# Shaping a minibinder against THEP1

The target is the nucleoside-triphosphatase THEP1 from Paracoccaceae, or possibly one domain of it.

Target sequence: MKLGYISAGPEGETDLLLQDVARRLSAHGLTPAGTVQINTLRPGRTKSDMDLWVLPEGPQIRISLDRGDAATGCRLDTSALEEAAVIVAQRLGAADVLMVNKFGKQEADGHGLADSVAEALGDGKPVLCGMADHFLEGFLNYAAGHAEELPRDADQVFAWVLEAHQARLATV

The starting binder has 66 residues: SEPDYTLSDIDNPDYSREQRAEVFRNFLRRVGDYIYQEFGELADQLDDYYDDDDYREELREYRERQ

The predicted pose of the binder on its target:
């Protein structure tokens, strides 16, 4: 029902925007659940390490595999992602909003945060997600206009989340 | 004929919480099937979490050859 997404953009910018929105939600007195992504480039490397911060208070979980700069293909540690997903599921009941750093193939395969998103949407909680570039076309083909594209602007994204939350409270 | 299989029923007032969740899961399965049709063998190697412009260009070229 209340599903907003931010399409892929310049490298890492969506991740920083989502971190900013999560901080604003907590400062406003809302309790986020889910994940935000933290990217760290080690000196001498060309590919970042990827971590998930499990909202609201952590832990921080490494989700990238160290395959070296010459390796190609997916660098995702799926076991680490599933560890994060378990914690997200435990926290979702008390949350006002679910944030998903990247909605993509793992979720389309029924893994990662897929069940948490389904549960949040079934419960009427707003869901805010980043969208993987190659996932977006398929996502939009079947969304039937029920997902909202949000601008890459922290003020507008925060306002959308707050509006969606307030609308849910009016029906509870 | 039948409407396209989508999120259209997510807001159905007669659906329970569990039925809405199931609508979403079925939608995801559809998207997953689409991704495997578009990317074939490459689908298992997609790196959703790292947006690299060179990698995006490789994916675009792959799709054009298929």
């Amino acid at each position: 029902m209340k599903l907003g997404y931010i399409s892929a953009g310049p490298e890492g910018e969506t991740d920083l925007l989502l971190q900013d929105v999560a901080r604003r939600l907590s400062a406003h007195g809302l309790t986020p659940a889910g994940t935000v992504q933290i990217n760290t480039l080690r000196p001498g490397r060309t590919k970042s390490d990827m971590d998930l911060w499990v909202l609201p208070e952590g832990p921080q979980i490494r989700i990238s595999l160290d395959r070296g700069d010459a390796a190609t293909g997916c660098r995702l540690d799926t076991s680490a992602l599933e560890e994060a997903a378990v914690i997200v599921a435990q926290r979702l009941g008390a949350a006002d909003v679910l944030m998903v750093n990247k909605f993509g193939k793992q979720e389309a395969d029924g893994h990662g945060l897929a069940d948490s998103v389904a549960e949040a949407l079934g419960d009427g909680k707003p869901v805010l997600c980043g969208m993987a570039d190659h996932f977006l076309e398929g996502f939009l083909n079947y969304a039937a206009g029920h997902a909202e594209e949000l601008p890459r602007d922290a003020d507008q994204v925060f306002a959308w989340v707050l509006e969606a939350h307030q609308a849910r409270l009016a029906t509870v | 004929s039948e409407p396209d299989y989508t999120l259209s029923d997510i807001d159905n007032p007669d659906y329970s919480r569990e039925q809405r969740a199931e609508v979403f899961r079925n939608f995801l399965r559809r998207v997953g099937d689409y991704i495997y049709q578009e990317f074939g063998e490459l689908a298992d190697q997609l790196d959703d979490y790292y947006d690299d412009d060179d990698y995006r260009e490789e994916l675009r070229e792959y799709r054009e050859r298929q």

The site spans target helices carrying V117, A118, L121, F135, F139 and Y142, along with neighboring loops and strands. Every structure and binding effect here is computed, not measured. Each design modifies the best one so far, called the reference, and is compared with it. All changes are to the binder.

## 1. What do L28Y and D44F do?

L28, in the binder's first helix, rests against target F103, A108 and A114, while D44, in the second, forms a salt bridge with target K105. The pair is predicted to weaken binding and is dropped.

The model cannot place this binder with confidence, so its contacts are unknown. Tyrosine may crowd a leucine-sized space, and phenylalanine cannot form the salt bridge.

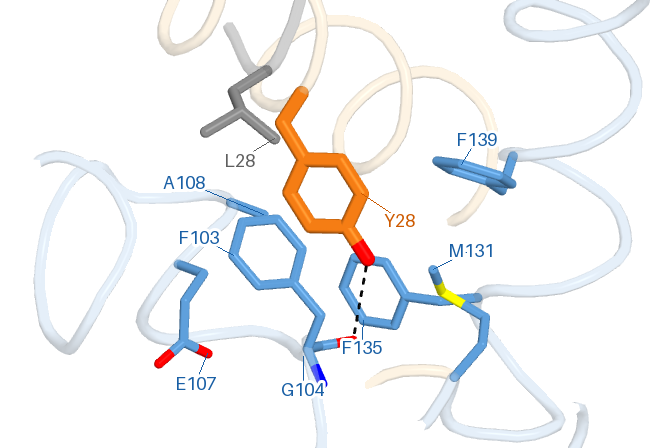
L28Y near target F103, A108 and F135, with the old side chain gray, the new one orange and target residues blue. In every panel, a dashed line is a polar contact in that particular model; the text counts only contacts that most of the models share.

## 2. How do A21I and L46G fare?

A21, in the first helix, faces target A118, and loop residue L46 touches target H134. These changes are expected to hurt, so the reference stays.

I21 still meets A118, but G46 makes no lasting contact, and binder Y36 loses its hydrogen bond to target K105. Glycine may loosen the loop, though the bulkier isoleucine could also contribute.

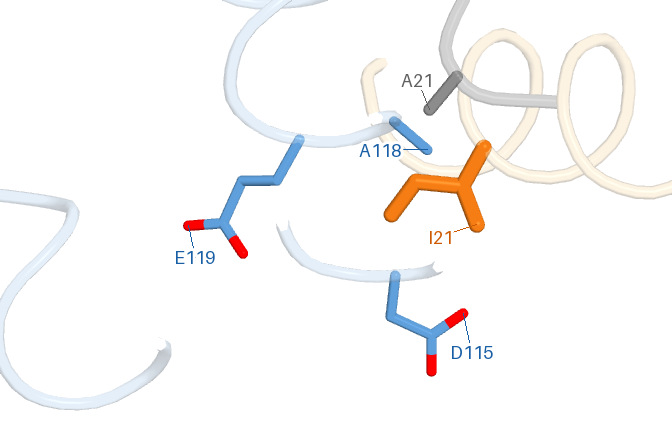
A21I beside target D115, A118 and E119.

## 3. What comes of L46I, R56K and R63K?

L46 touches target H134. In the third helix, R56 meets target D133 and hydrogen-bonds to the backbone of target G9, while R63 pairs with target E137. Predicted binding is about the same, and the changes are not kept.

All three replacements preserve those contacts, plausibly because each retains the original greasy or positive character.

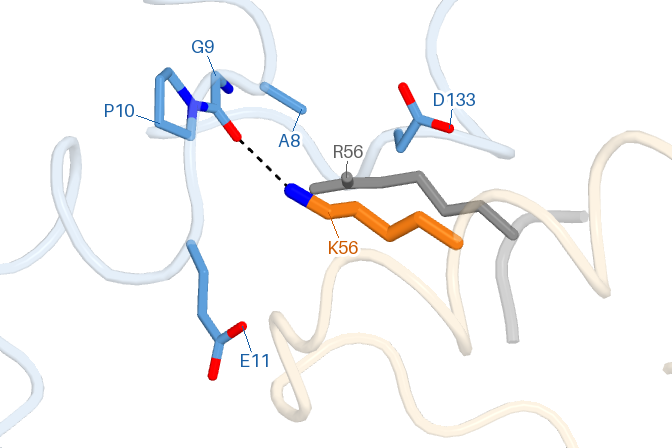
R56K with target G9, E11 and D133.

## 4. What happens with D11L, D48S and Y50W?

All three sit in loops. D11 touches target M1 and hydrogen-bonds to target H146, D48 hydrogen-bonds to target H134 and the K105 backbone, and Y50 touches target K47. The combination is computed to be unfavorable and is set aside.

W50 reaches target M50, L76 and K102, but L11 keeps only M1 and S48 disengages. Binder T6 and L7 also let go of target Y142. The lost hydrogen bonds may outweigh what tryptophan adds.

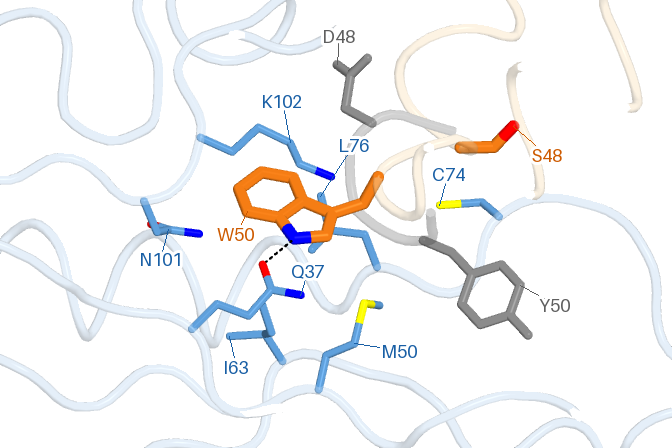
Y50W and D48S near target M50, L76 and K102, with the old binder overlaid on the new pose.

## 5. Do R20V and L59Y matter?

R20, in the first helix, hydrogen-bonds to the backbone of target G122, and L59, in the third, touches target H134. The prediction hardly moves, and the reference stands.

V20 lies against target L121 and G122, while Y59 covers target D133 as well as H134. The added surface contact may offset the missing hydrogen bond.

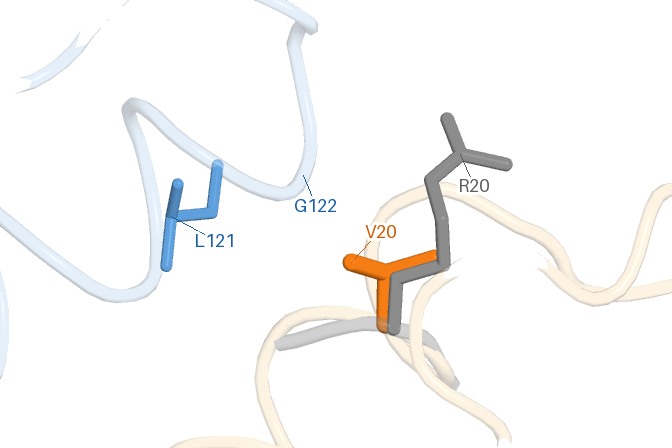
R20V beside target L121 and G122.

## 6. Where do R17P, I35L and L46I lead?

In the first helix, R17 forms a salt bridge with target D123 and I35 touches target F135. L46 meets target H134. Together the changes are predicted to strengthen binding, and this design becomes the reference.

P17 only grazes the target, and binder D44 loses its salt bridge. However, L35 and I46 keep their partners and both gain target K105, whose long carbon chain can suit greasy neighbors. Proline may also fit well near the start of a helix. No single change can claim the gain, and L46I also appeared in the neutral design 3.

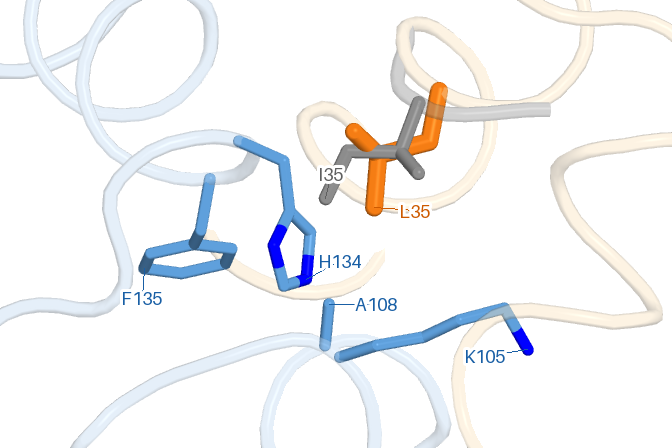
I35L among target K105, A108, H134 and F135.

## 7. What is the effect of P17Y and Y34N?

P17 skims target G122 and D123, while Y34, further along the helix, lies against target G138 and Y142. Swapping both is expected to hurt, and neither change is retained.

Y17 makes fuller contact with its neighbors, but N34 keeps only Y142, and binder R30 loses its hydrogen bond to that tyrosine. Asparagine probably covers less of the flat surface that a glycine leaves exposed.

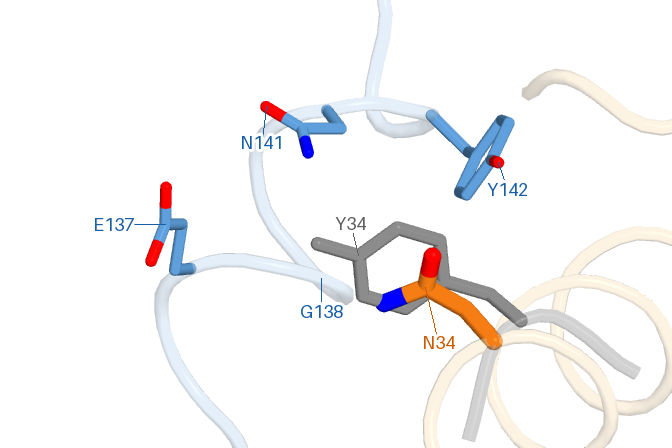
Y34N facing target E137, G138, N141 and Y142.

## 8. What about F39Y and Q45E?

F39, in the first helix, brushes target H134, and Q45, in the second, has no regular partner. Computed binding is essentially unchanged, so the reference carries on.

Y39 and E45 remain just as peripheral, which may explain the tolerance. Elsewhere, binder Y49 picks up target Q37 and N101, while binder R56 loses its salt bridge.

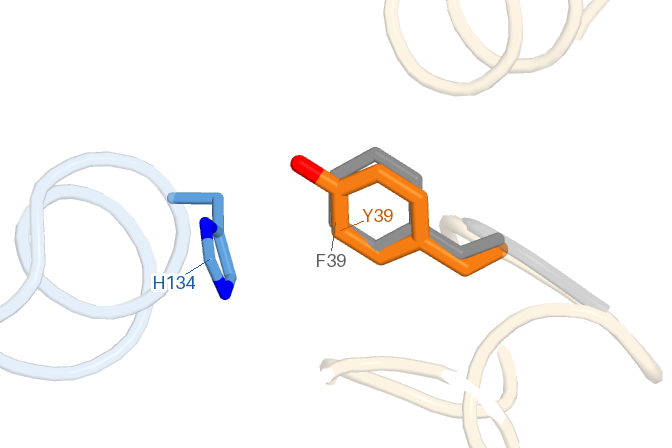
F39Y next to target H134.

## 9. How do F27Y, D48L and R56K play out?

F27, in the first helix, nestles against target F139, Y142 and A143. In this reference, D48 only skims target C74 and R75, and R56 pairs with target D133. The set is predicted to weaken binding and is discarded.

Y27 keeps its neighbors and hydrogen-bonds to the F139 backbone, but L48 makes only faint contact and K56 loses touch. Binder L7 also loses its backbone bonds to target Y142 and H146. The added hydroxyl might disturb that corner, though the other changes could share the cost.

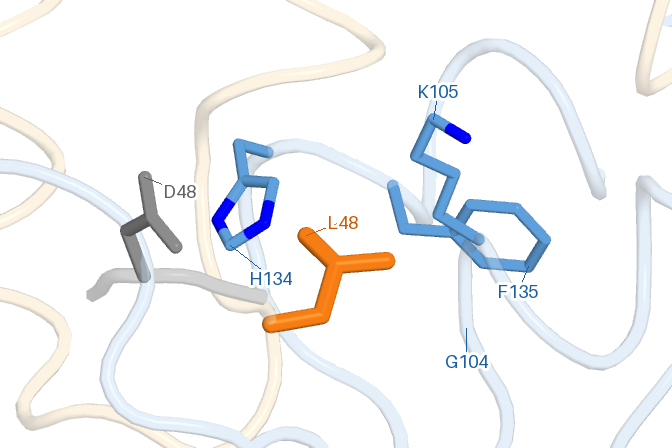
D48L near target G104, K105, H134 and F135, with the old binder overlaid on the new pose.

## 10. What follows from D11L, R30F and G32F?

D11 hydrogen-bonds to target H146 and the M1 backbone. In the first helix, R30 hydrogen-bonds to target Y142 and G32 lies just within reach of target A108. This trio is computed to be unfavorable, leaving the reference in place.

L11 and F30 still touch the target but cannot make those hydrogen bonds. F32 presses against target G104, K105, A108 and F135, and its bulk may be why the binder shifts position. Binder L7 again loses its backbone bonds.

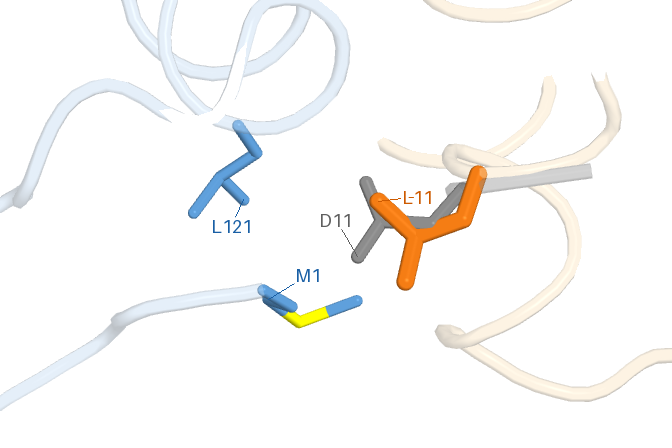
D11L near target M1 and L121, with the old binder overlaid on the new pose.

## 11. Do R20S, D47H and Y50D shift the balance?

R20 hydrogen-bonds to the backbone of target G122, loop residue D47 bonds to target Q106, and Y50 now rests against target M50, L76 and K102. No real difference in binding is expected, and the changes are left behind.

S20 keeps little contact, H47 meets target G73 and C74, and D50 forms a salt bridge with target R75. The loop seems able to trade one set of partners for another.

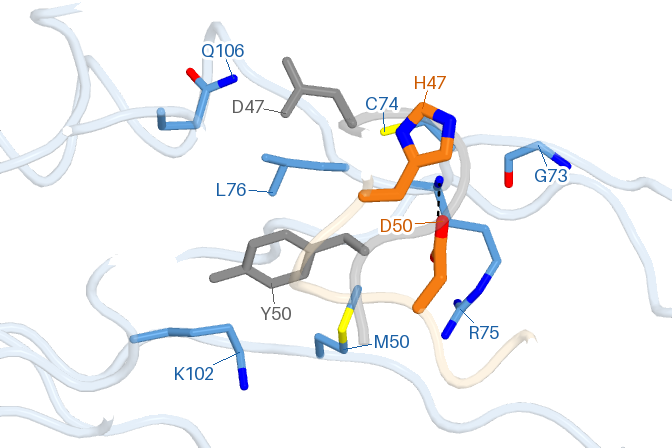
Y50D and D47H near target C74, R75, L76 and Q106.

## 12. What do Y50P and E58R bring?

Y50 touches target M50, L76 and K102, whereas E58, in the third helix, has no consistent partner. Predicted binding stays level, as does the choice of reference.

Neither replacement holds on to the target, but binder D48 gains hydrogen bonds to target H134 and the Q106 backbone. As in design 11, the ring at position 50 appears dispensable, perhaps because the loop readjusts.

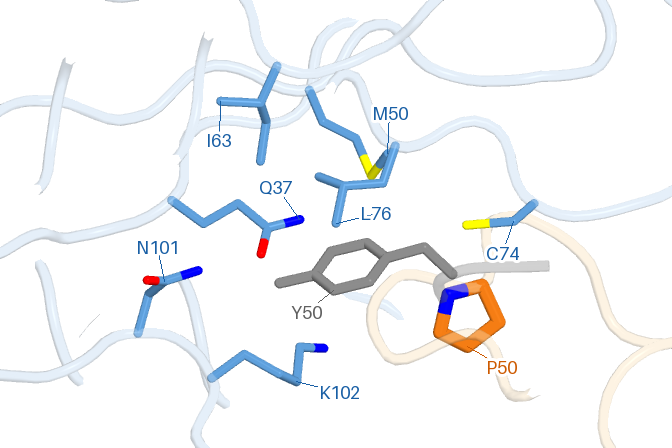
Y50P near target M50, L76 and K102.

## 13. How does the binder take S8Y, D11T and F24W?

Loop residue S8 grazes target A144 and H146, and D11 hydrogen-bonds to target M1 and H146. F24, in the first helix, sits among target F103, V117, A118 and L121. The changes are predicted to weaken binding sharply and are rejected.

W24 leaves F103 and V117 and reaches target L3 and H146. Y8 and T11 make no sustained contact, and binder T6 and L7 release target Y142. Tryptophan may be too large for this pocket, though the loosened N-terminal loop could matter as much.

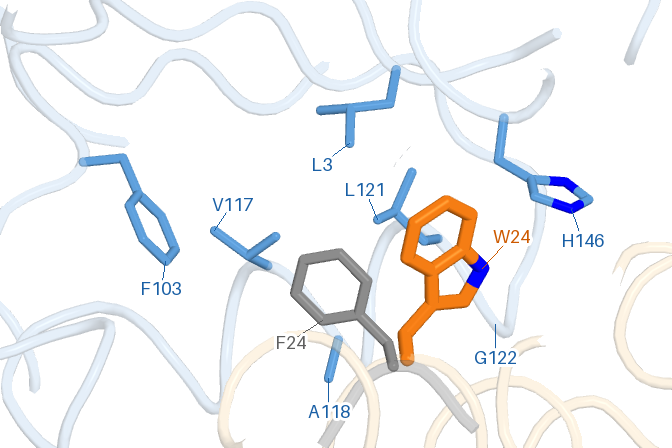
F24W among target L3, F103, V117, L121 and H146.

## 14. What results from S8A and Y55F?

S8 lightly contacts target A144 and H146, and Y55, in the third helix, has no stable contact with the target. The pair is predicted to strengthen binding greatly, making this the new reference.

The contacts do not explain the gain. A8 still only grazes the target, and F55 stays clear. Binder Y49 gains target Q37 and N101, but it also did so in the neutral design 8. Each change removes a hydroxyl, which might help the binder's own fold.

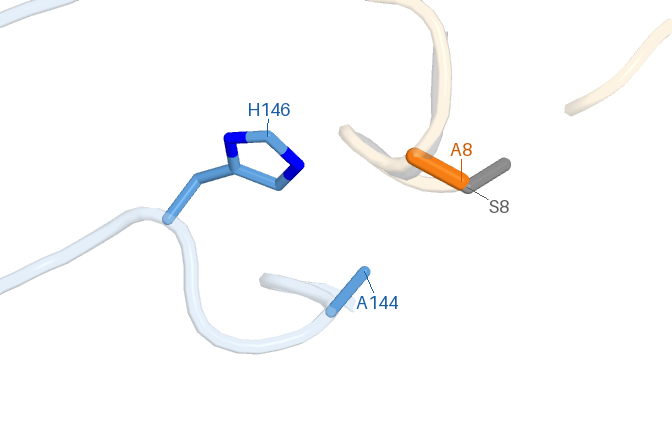
S8A beside target A144 and H146.

## 15. What do R20H and F27M do to the fit?

R20 hydrogen-bonds to the backbone of target G122, and F27 contacts target F139, Y142 and A143. These changes are expected to hurt badly, so the reference holds.

H20 loses the hydrogen bond, M27 no longer reaches A143, and binder R30 and Y34 loosen their hold on Y142. Designs with valine or serine at position 20 were neutral, so suspicion falls on flexible methionine replacing a rigid ring, though histidine may contribute.

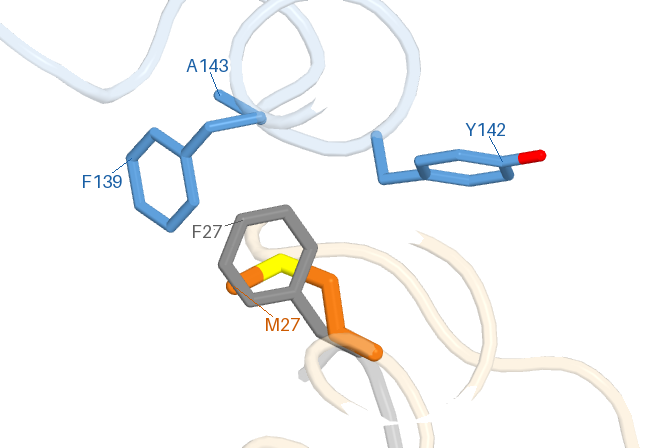
F27M against target F139, Y142 and A143.

## 16. How do F24V and L28V turn out?

F24 contacts target F103, V117, A118 and L121, and L28, a helical turn away, touches target F103 and A114. The pair is computed to be strongly unfavorable and is not adopted.

V24 falls short of F103, and V28 trades A114 for target A108. Binder R25 also loses its salt bridge to target D115. The valines probably underfill this greasy patch, and valine is a poor helix former.

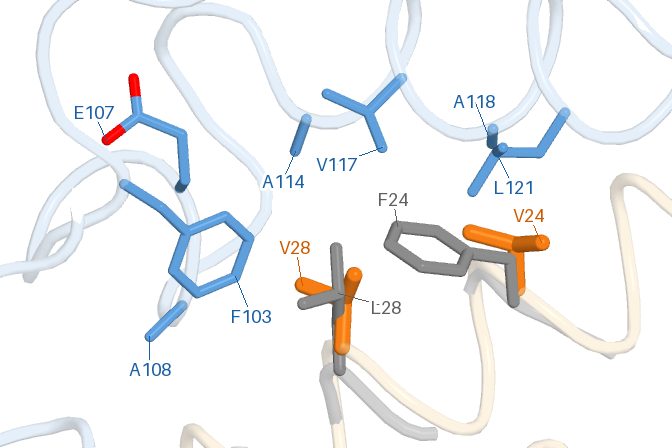
F24V and L28V facing target F103, A114, V117 and L121.

## The resulting binder

Design 14 is the best overall, carrying S8A, R17P, I35L, L46I and Y55F. It is predicted to bind far better than the starting design, with a confidently modelled interface.

Final sequence: SEPDYTLADIDNPDYSPEQRAEVFRNFLRRVGDYLYQEFGELADQIDDYYDDDDFREELREYRERQ

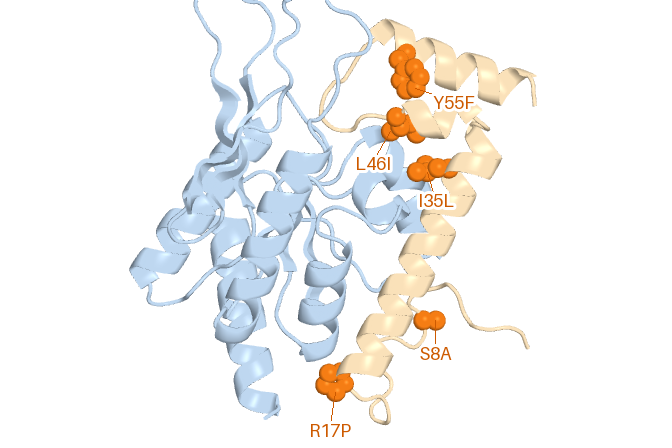
The final complex, with the target pale blue, the binder pale orange and side chains that differ from the start as orange spheres.

## What this target wants

The predictions favor a closely fitted hydrophobic face on the binder's first helix. F24 and L28 cover the target patch around F103, while F27, V31 and Y34 meet the target helix bearing G138 and Y142. Designs with larger or smaller residues at 24 or 28, tyrosine or methionine at 27, or asparagine at 34 all fare worse. Changes always came in groups, so each preference is an inference.

Around that core, the models favor medium-sized greasy residues at binder positions 35 and 46, beside target K105. They also favor keeping the polar anchors: aspartate at 11 and 48, arginine at 30, and L7's backbone bonds to target Y142 and H146. In the best design, binder R25, R56 and R63 pair with target D115, D133 and E137, and binder Y49 lies among target M50, I63 and L76.

Binder positions 20, 39, 45, 50, 58 and 59 look more forgiving. The predictions argue against adding bulk at 32, placing glycine at 46, resizing the core side chains, or trading the N-terminal loop's hydrogen bonds for hydrophobic contact.